The binder covers a surface of Methanomethylovorans ribosome-binding factor A where a helix, bearing both hydrophobic and charged side chains, lies beside the edge of a β-strand. It is a nanobody of 125 residues, and numbering runs sequentially along each chain. Every structure and binding outcome here comes from computation, not measurement.

Target sequence: MSTLSPLYDEKLQQIKAILLETFAGEDVRIIRIDLDKRGYSHNSTEIAIGILSRSQGDRKKLIDSMEKIGKINFPYTMDLIDLSRVSESLRAQLLEDGEVWKDWK

Starting binder sequence: EVQLVESGGGLVQAGGSLRLFCAASGFTLGNTDVAWLRQAPGKRREWVAYIDTDDRISYADSVRDRFTISRDNAKNTVSLQMNSLKPEDTAIYFCAADAGIVYFLRGGQLNFEHWGQGTQVTVSS

This is the structural model for those sequences.
């Protein structure tokens, strides 16, 4: 964990706000994945967020949130991971040290 | 070898219709989420229509009620029927597919694991 940029923090908070608004009222967990600790590796990823729902998830909300986030002017690459579709062992790894942004109801 | 190929593009008058096709070889489209996206010159690539492995369908607001996505698993194809076309629908249209597990932005644009080469749709006024 080197120096955090004020720009990075600002953009991360904008992303968080969009996700919290988009999934408001949904029974989902939203987790910021700790890229430094878990070995999650999707080439050049700088921000990784996981969504875990009790079902397979709402694809439209996932796509719409990424479209809204893509309109934010920022220089970072980002992954949004549907944790409902990953294996149980990978899910456990990605959740282990992640920062909870939204928890179950 | 995994390959997606779009077809059906062309020049059409405003108010007209076109049907695009996306054919896969080397993998089964029925096991993937499939999207149509488009990019106009100088614009960001935007999603248009999406069908998941459970055949749940979503459309961008700008094309809802005019475009219809459908899947034909027997032919290993996905199609996009485009009706009531407008000049602002002019773009290169891409078919894209992946397992629907990771949605990602590269260069600030939504991206997928597999892409076709694109097919041009031009709507004249």
């Amino acid at each position: 964990m080197s120096t955090l940029s004020p720009l990075y923090d600002e953009k991360l908070q904008q992303i968080k706000a969009i996700l919290l608004e988009t999934f408001a009222g949904e029974d989902v967990r939203i987790i910021r994945i700790d890229l430094d600790k878990r070995g999650y590796s999707h080439n050049s990823t700088e921000i990784a967020i996981g969504i875990l729902s009790r079902s397979q998830g709402d694809r439209k909300k996932l796509i719409d949130s990424m479209e809204k986030i893509g309109k934010i002017n920022f220089p970072y690459t980002m992954d949004l991971i549907d944790l409902s579709r990953v294996s149980e062992s990978l899910r456990a790894q990605l959740l282990e040290d992640g920062e909870v942004w939204k928890d179950w109801k | 070898e995994v390959q997606l190929v779009e077809s059906g593009g062309g020049l059409v008058q405003a108010g007209g219709s076109l049907r695009l096709f996306c054919a896969a070889s080397g993998f089964t489209l029925g096991n993937t989420d499939v999207a149509w996206l488009r990019q106009a010159p100088g614009k960001r690539r935007e999603w248009v229509a999406y069908i998941d492995t459970d055949d749940r369908i979503s459309y961008a607001d700008s094309v809802r009620d005019r475009f219809t996505i459908s899947r034909d698993n027997a032919k290993n194809t996905v199609s996009l029927q485009m009706n009531s076309l407008k000049p602002e629908d002019t773009a290169i249209y891409f078919c894209a597919a992946d397992a629907g597990i990771v949605y990602f932005l590269r260069g600030g644009q939504l991206n997928f694991e597999h892409w076709g080469q694109g097919t041009q749709v031009t709507v004249s006024s």

In the starting model, the binder's CDR3 loop pairs with the strand: Ile101, Tyr103 and Leu105 make backbone hydrogen bonds with target Asp82, Leu80 and Met78, respectively. Binder Trp47, Tyr50, Tyr103 and Leu105 rest against the helix, while binder Asp33 forms salt bridges with target Arg59 and Arg85. Each candidate is built on and compared with the reference, the best design so far.

## Candidate 1: Gly100Tyr, Arg106Asn

The Gly100Tyr and Arg106Asn variant is predicted to bind far more weakly than the starting reference. There, the Gly100 backbone hydrogen-bonds to target Arg85, and Arg106 forms a salt bridge with target Asp79. The variant cannot be placed reliably, so crowding by tyrosine and loss of charge are only possible causes.

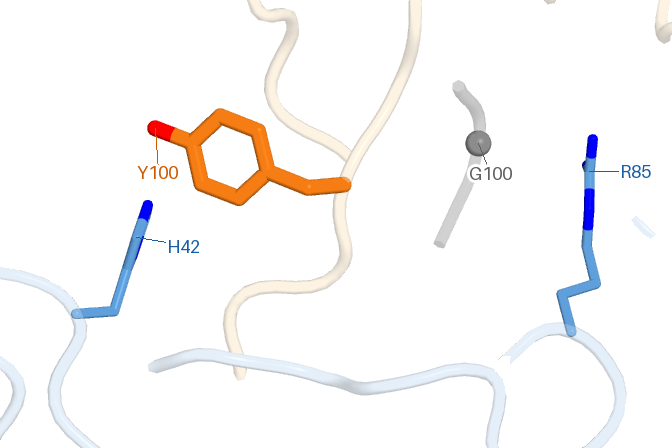
Gly100Tyr laid onto the reference pose near target His42 and Arg85, with the old residue gray, the new orange and the target's blue. Throughout, dashed lines are the polar contacts of just the one model drawn; the description keeps to bonds found in a majority of the models.

## Candidate 2: Asp52Val, Ile101His

Asp52Val with Ile101His is modelled as an affinity-reducing change. In the reference, Asp52 in CDR2 touches target Arg59, and Ile101 pairs with the target strand. Removing an acid beside arginine may be costly, but the new pose is uncertain and the two effects cannot be separated.

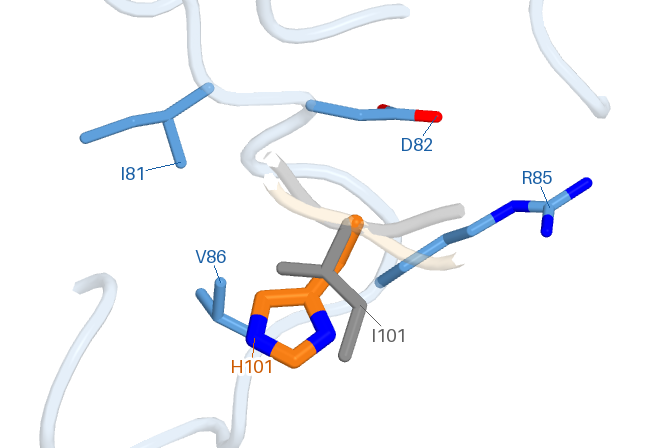
Ile101His beside target Ile81, Asp82, Arg85 and Val86.

## Candidate 3: Arg56Ser, Leu105Gln

Arg56Ser with Leu105Gln appears to impair predicted binding. Arg56 only grazes target Gly57, whereas Leu105 nestles against target Met66, Ile69 and Gly70. No dependable pose emerges, though a polar amide plausibly suits that hydrophobic patch poorly.

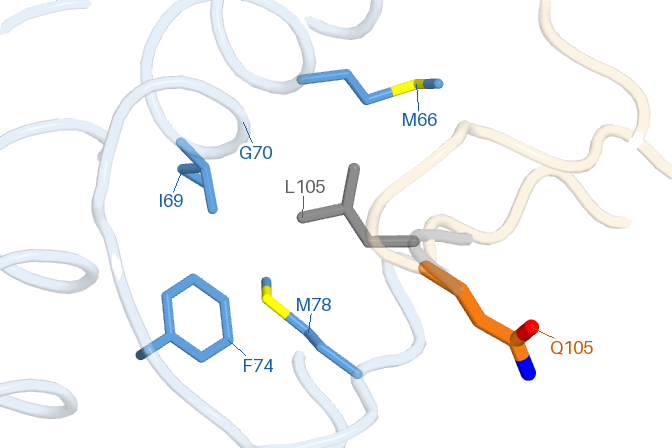
Leu105Gln among target Met66, Ile69, Gly70, Phe74 and Met78.

## Candidate 4: Ile57Pro, Gly107Asn

Introducing Ile57Pro and Gly107Asn is expected to raise binding greatly. Neither position, in CDR2 and CDR3 respectively, holds a steady target contact before or after. Elsewhere, Leu105 gains target Phe74, while some contacts disappear, including that of Asp52 with target Arg59. Both substitutions restrict backbone freedom and may shape the loops, but the contacts do not explain so large a gain. This becomes the reference.

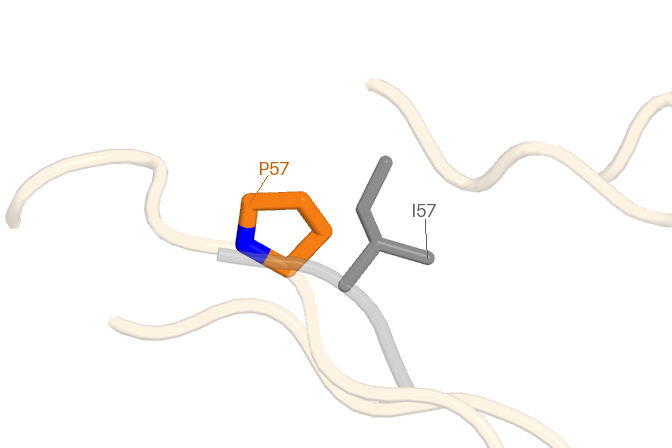
Ile57Pro, with no target residue near enough to draw.

## Candidate 5: Tyr103Ala

The Tyr103Ala variant is computed to bind far more weakly than the reference. Tyrosine lies against target Leu62, Ile63 and Met66 and hydrogen-bonds to target Arg59. Alanine keeps only the backbone bond to target Leu80, and binder residues 100 to 102 also lose contacts. The ring probably both covers the hydrophobic helix face and steadies the loop.

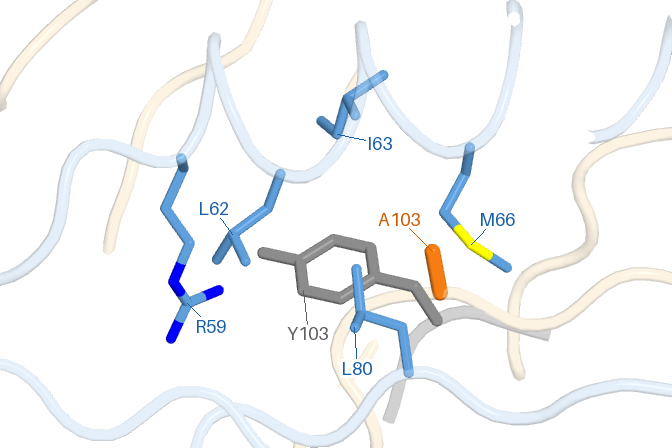
Tyr103Ala with target Arg59, Leu62, Ile63, Met66 and Leu80.

## Candidate 6: Leu105Met

Leu105Met is a strongly affinity-reducing change in the prediction. Leucine fits among target Met66, Ile69, Gly70, Phe74 and Met78, while the methionine variant has no trustworthy pose. Hydrophobic character alone seems insufficient in this reference.

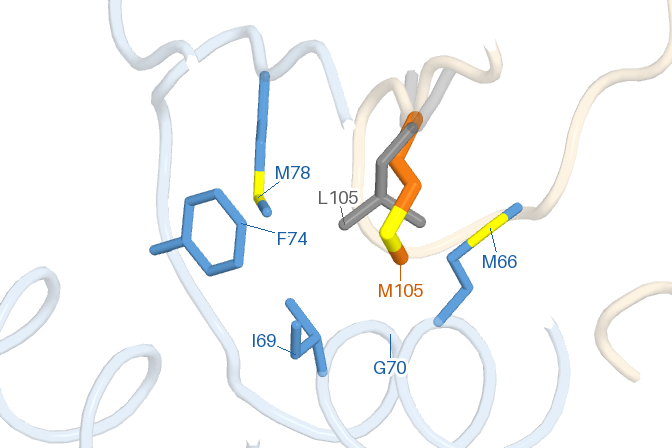
Leu105Met among target Met66, Ile69, Gly70, Phe74 and Met78.

## Candidate 7: Gly100Lys, Leu105Ser

Gly100Lys with Leu105Ser appears to impair modelled binding severely. Lysine would bring positive charge near target Arg85, glycine's backbone partner, and small, polar serine would leave leucine's hydrophobic site underfilled. Both explanations are tentative because the complex is not confidently modelled.

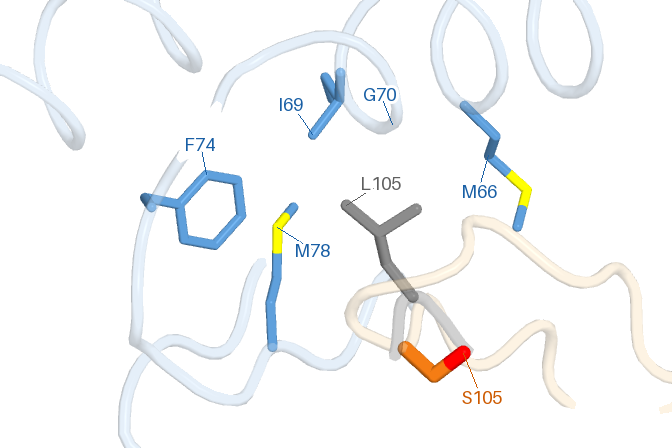
Leu105Ser among target Met66, Ile69, Gly70, Phe74 and Met78.

## Candidate 8: Ala99Glu, Leu110Tyr

Introducing Ala99Glu and Leu110Tyr is predicted to lower binding sharply. In the reference CDR3, Ala99 brushes target Arg85 and Leu110 leans on target Met66. Both replacements are larger and might disturb the fit, but there is no reliable pose to show this.

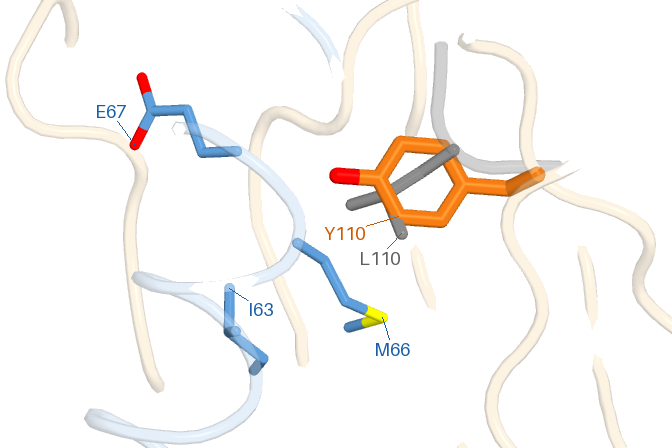
Leu110Tyr near target Ile63, Met66 and Glu67.

## Candidate 9: Asp55Gly, Ala99Ser

The Asp55Gly and Ala99Ser variant is predicted to bind tighter than the reference. Position 55 in CDR2 has no lasting target contact in either form, but neighbouring Arg56 trades a hydrogen bond with target Gln56 for contacts with target Gly57 and Asp58. The Ser99 backbone hydrogen-bonds to target Arg85, which alanine only brushed. Either substitution could contribute, and both carry forward in the new reference.

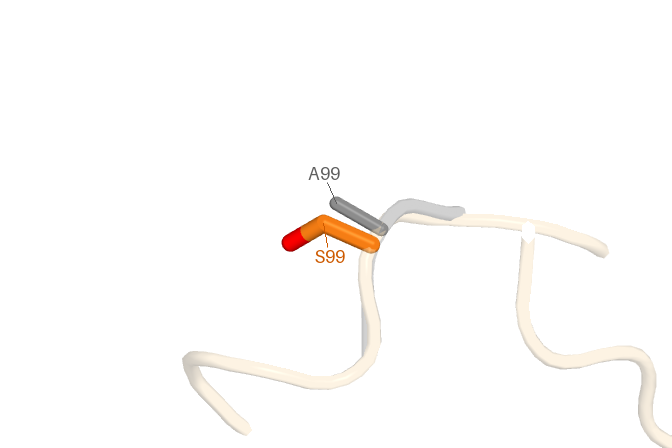
Ala99Ser, with no target residue close enough to show.

## Candidate 10: Phe104Arg

Phe104Arg is computed to be an affinity-enhancing change. Phenylalanine in CDR3 sits against target Asp79, whereas arginine lightly touches target Met66, Met78 and Asp79. A positive side chain may suit the nearby acid better, although it forms no salt bridge here. Elsewhere, Asp52 gains a salt bridge with target Arg59, Leu110 reaches target Glu67, and Leu105 loses target Phe74. This becomes the reference.

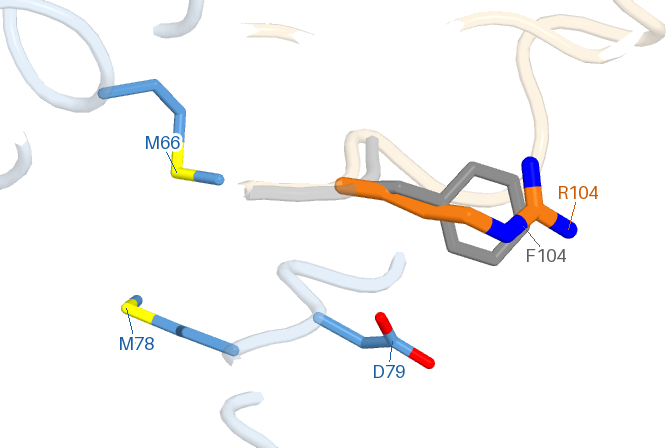
Phe104Arg beside target Met66, Met78 and Asp79.

## Candidate 11: Leu105Asn, Leu110Glu

Leu105Asn with Leu110Glu appears to impair predicted binding greatly. Both leucines cover target Met66, and Leu110 also meets target Glu67. The variant's placement is uncertain, but it probably sacrifices hydrophobic packing and may bring two acids together.

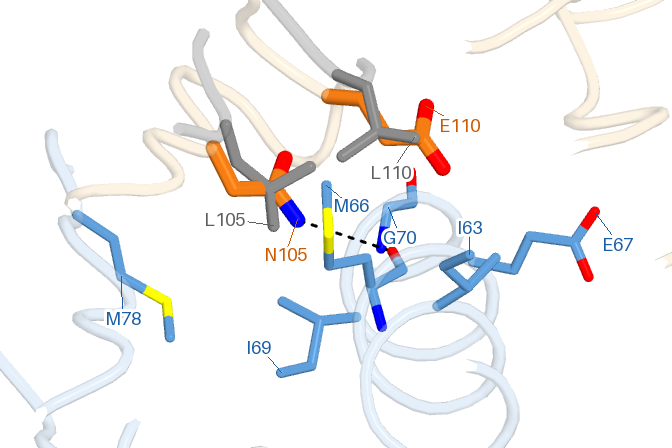
Leu105Asn and Leu110Glu with target Ile63, Met66, Glu67, Ile69, Gly70 and Met78.

## Candidate 12: Leu110Tyr

Introducing Leu110Tyr alone is expected to lower binding. Leucine lies against target Met66 and Glu67, while tyrosine only skims target Ile63 and Glu67, suggesting that the ring fits the helix less well. Arg104 gains a salt bridge with target Asp79, but Asp52 loses its own with target Arg59.

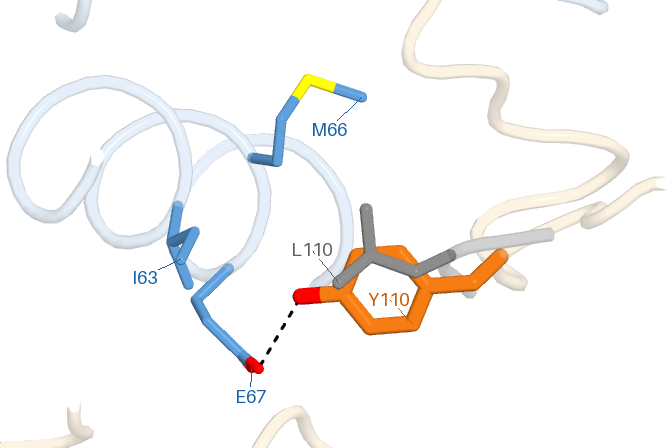
Leu110Tyr beside target Ile63, Met66 and Glu67.

## Candidate 13: Tyr103Phe, Leu105Met

The Tyr103Phe and Leu105Met variant and the reference are predicted to bind about equally. Phenylalanine keeps tyrosine's contacts and adds target Arg59, suggesting that the hydroxyl is dispensable. Methionine retains the backbone bond and helix contacts, with its packing shifting from target Met78 to Phe74. Its tolerance here, unlike in candidate 6, could reflect Phe103 or the substitutions adopted since. The reference is unchanged.

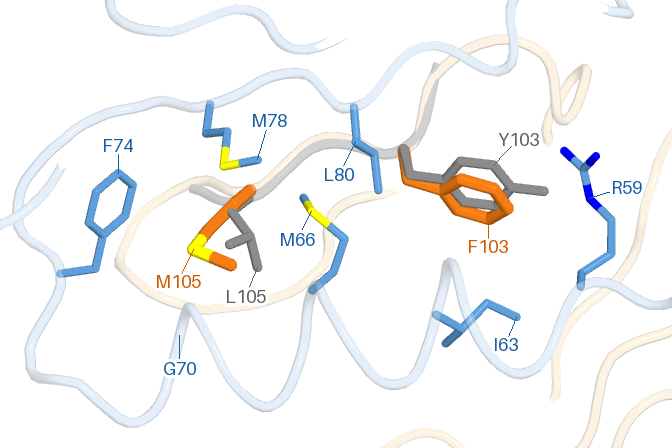
Tyr103Phe and Leu105Met with target Arg59, Ile63, Met66, Gly70, Phe74, Met78 and Leu80.

## Candidate 14: Arg106Lys, Leu110Val

Arg106Lys with Leu110Val is modelled as affinity-reducing. Arginine engages target Thr45, Thr77, Met78 and Asp79, whereas lysine holds no steady contact, and Arg104 takes over the salt bridge to target Asp79. The shorter valine keeps target Met66 but loses Glu67. This pair alone cannot show which loss matters.

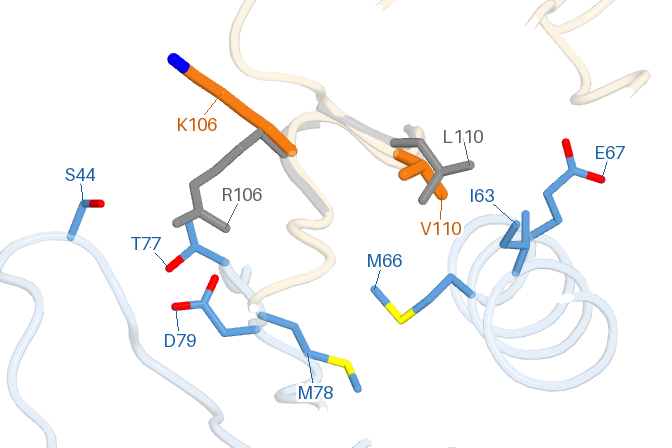
Arg106Lys and Leu110Val with target Ser44, Ile63, Met66, Glu67, Thr77, Met78 and Asp79.

## Candidate 15: Ile101Trp

Ile101Trp appears to have essentially no effect on predicted binding. Tryptophan keeps the backbone bond to target Asp82 and adds packing against target Tyr40, His42, Ile81, Arg85 and Val86, while Leu110 loses target Met66. The broader contact brings no net benefit, and the substitution is not kept.

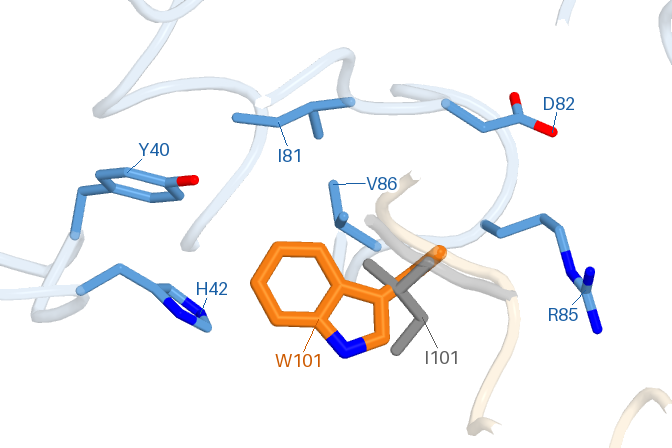
Ile101Trp among target Tyr40, His42, Ile81, Asp82, Arg85 and Val86.

## Candidate 16: Arg106Ser

Introducing Arg106Ser is expected to leave binding about intact. Serine gives up arginine's hydrogen bonds and salt bridge, and merely grazes target Thr77. Arg104 now pairs with target Asp79, which may compensate. The reference keeps Arg106.

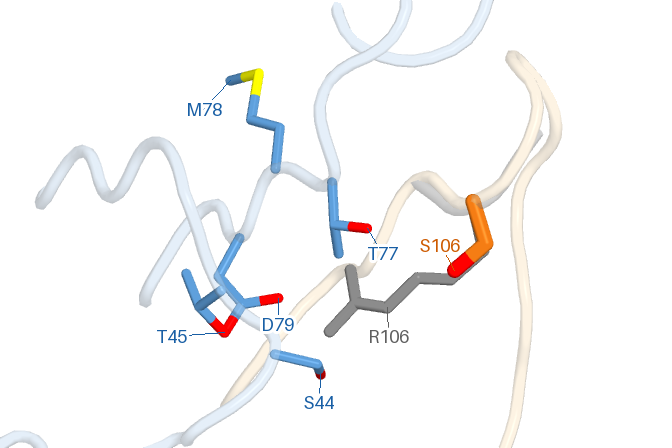
Arg106Ser near target Ser44, Thr45, Thr77, Met78 and Asp79.

## Candidate 17: Arg106Lys

The Arg106Lys variant is computed to bind about as well as the reference, which stays. Of arginine's contacts, only a light touch on target Thr77 remains, and Arg104 again bridges to target Asp79. This points to Leu110Val, alone or in combination, as the likely liability in candidate 14.

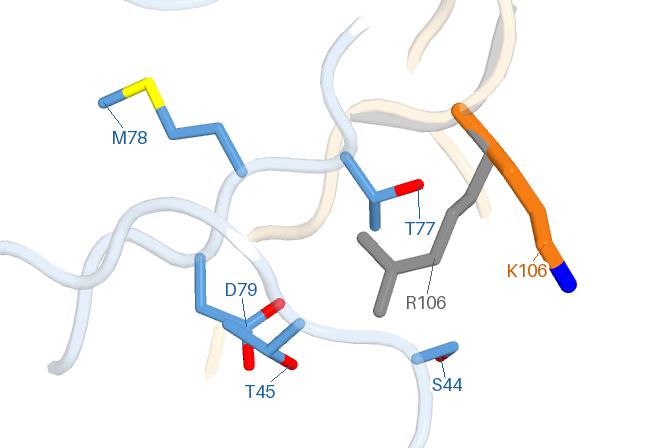
Arg106Lys near target Ser44, Thr45, Thr77, Met78 and Asp79.

## Candidate 18: Gly100Tyr

Gly100Tyr alone is predicted to be strongly affinity-reducing. Tyrosine reaches target His42, but the backbone hydrogen bond to target Arg85 disappears. Glycine's small size or flexibility probably lets the loop sit properly, and this substitution could account for much of the loss in candidate 1.

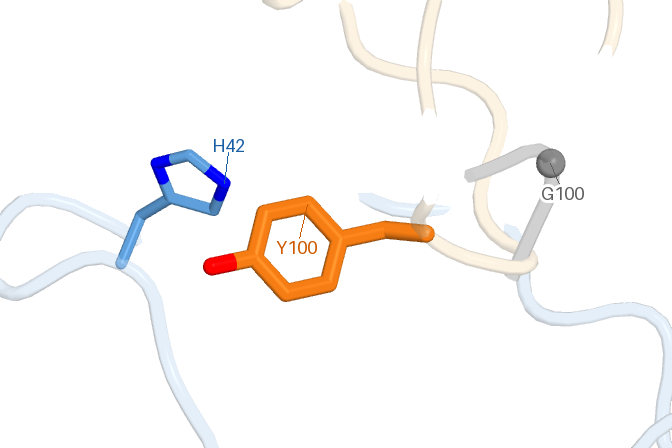
Gly100Tyr beside target His42, with the reference binder laid onto the new pose.

## Candidate 19: Ser99Arg

Ser99Arg appears to leave modelled binding about unchanged. Serine only brushes target Arg85 in this reference, while arginine bonds to it through the backbone, which needs no particular side chain. Asp52 meanwhile loses its salt bridge with target Arg59. The substitution is not kept.

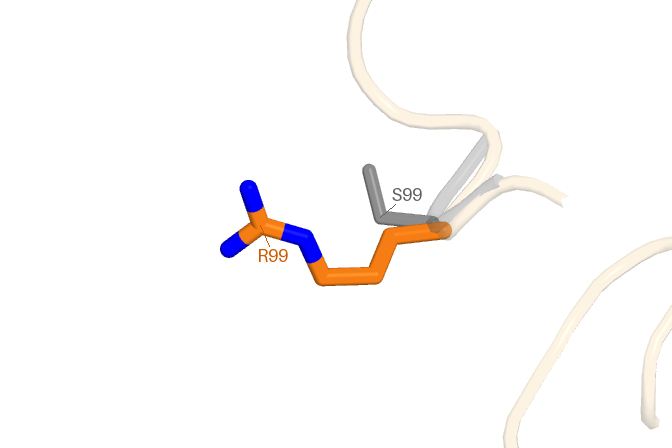
Ser99Arg, with no target residue within drawing range.

## The best design

Candidate 10 is the best overall, with a confidently modelled interface and far better predicted binding than the start. It carries Asp55Gly, Ile57Pro, Ala99Ser, Phe104Arg and Gly107Asn.

Final binder sequence: EVQLVESGGGLVQAGGSLRLFCAASGFTLGNTDVAWLRQAPGKRREWVAYIDTDGRPSYADSVRDRFTISRDNAKNTVSLQMNSLKPEDTAIYFCAADSGIVYRLRNGQLNFEHWGQGTQVTVSS

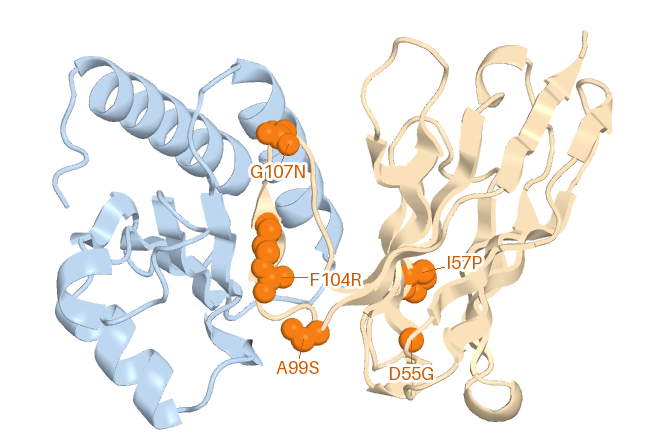
The final complex, with the target pale blue, the binder pale orange and side chains that differ from the start as orange spheres.

## What this target wants

The predictions favor a CDR3 that pairs with the target strand through the backbones of binder positions 101, 103 and 105 while covering the helix with hydrophobic side chains. They favor glycine at 100, an aromatic ring at 103, and leucine at 105 and 110, with methionine at 105 tolerated in only one of two settings.

Arginine is preferred over phenylalanine at binder position 104, beside target Asp79. With it present, 106 accepts serine or lysine, and 99 and 101 tolerate arginine and tryptophan, respectively. Binder Pro57 with Asn107, and Gly55 with Ser99, are favored as pairs, possibly through loop shape.

The predictions disfavor bulk at binder position 100, removing the ring at 103, and tyrosine or probably valine at 110. Polar residues at 105 also look best avoided, although each is tested only alongside another substitution.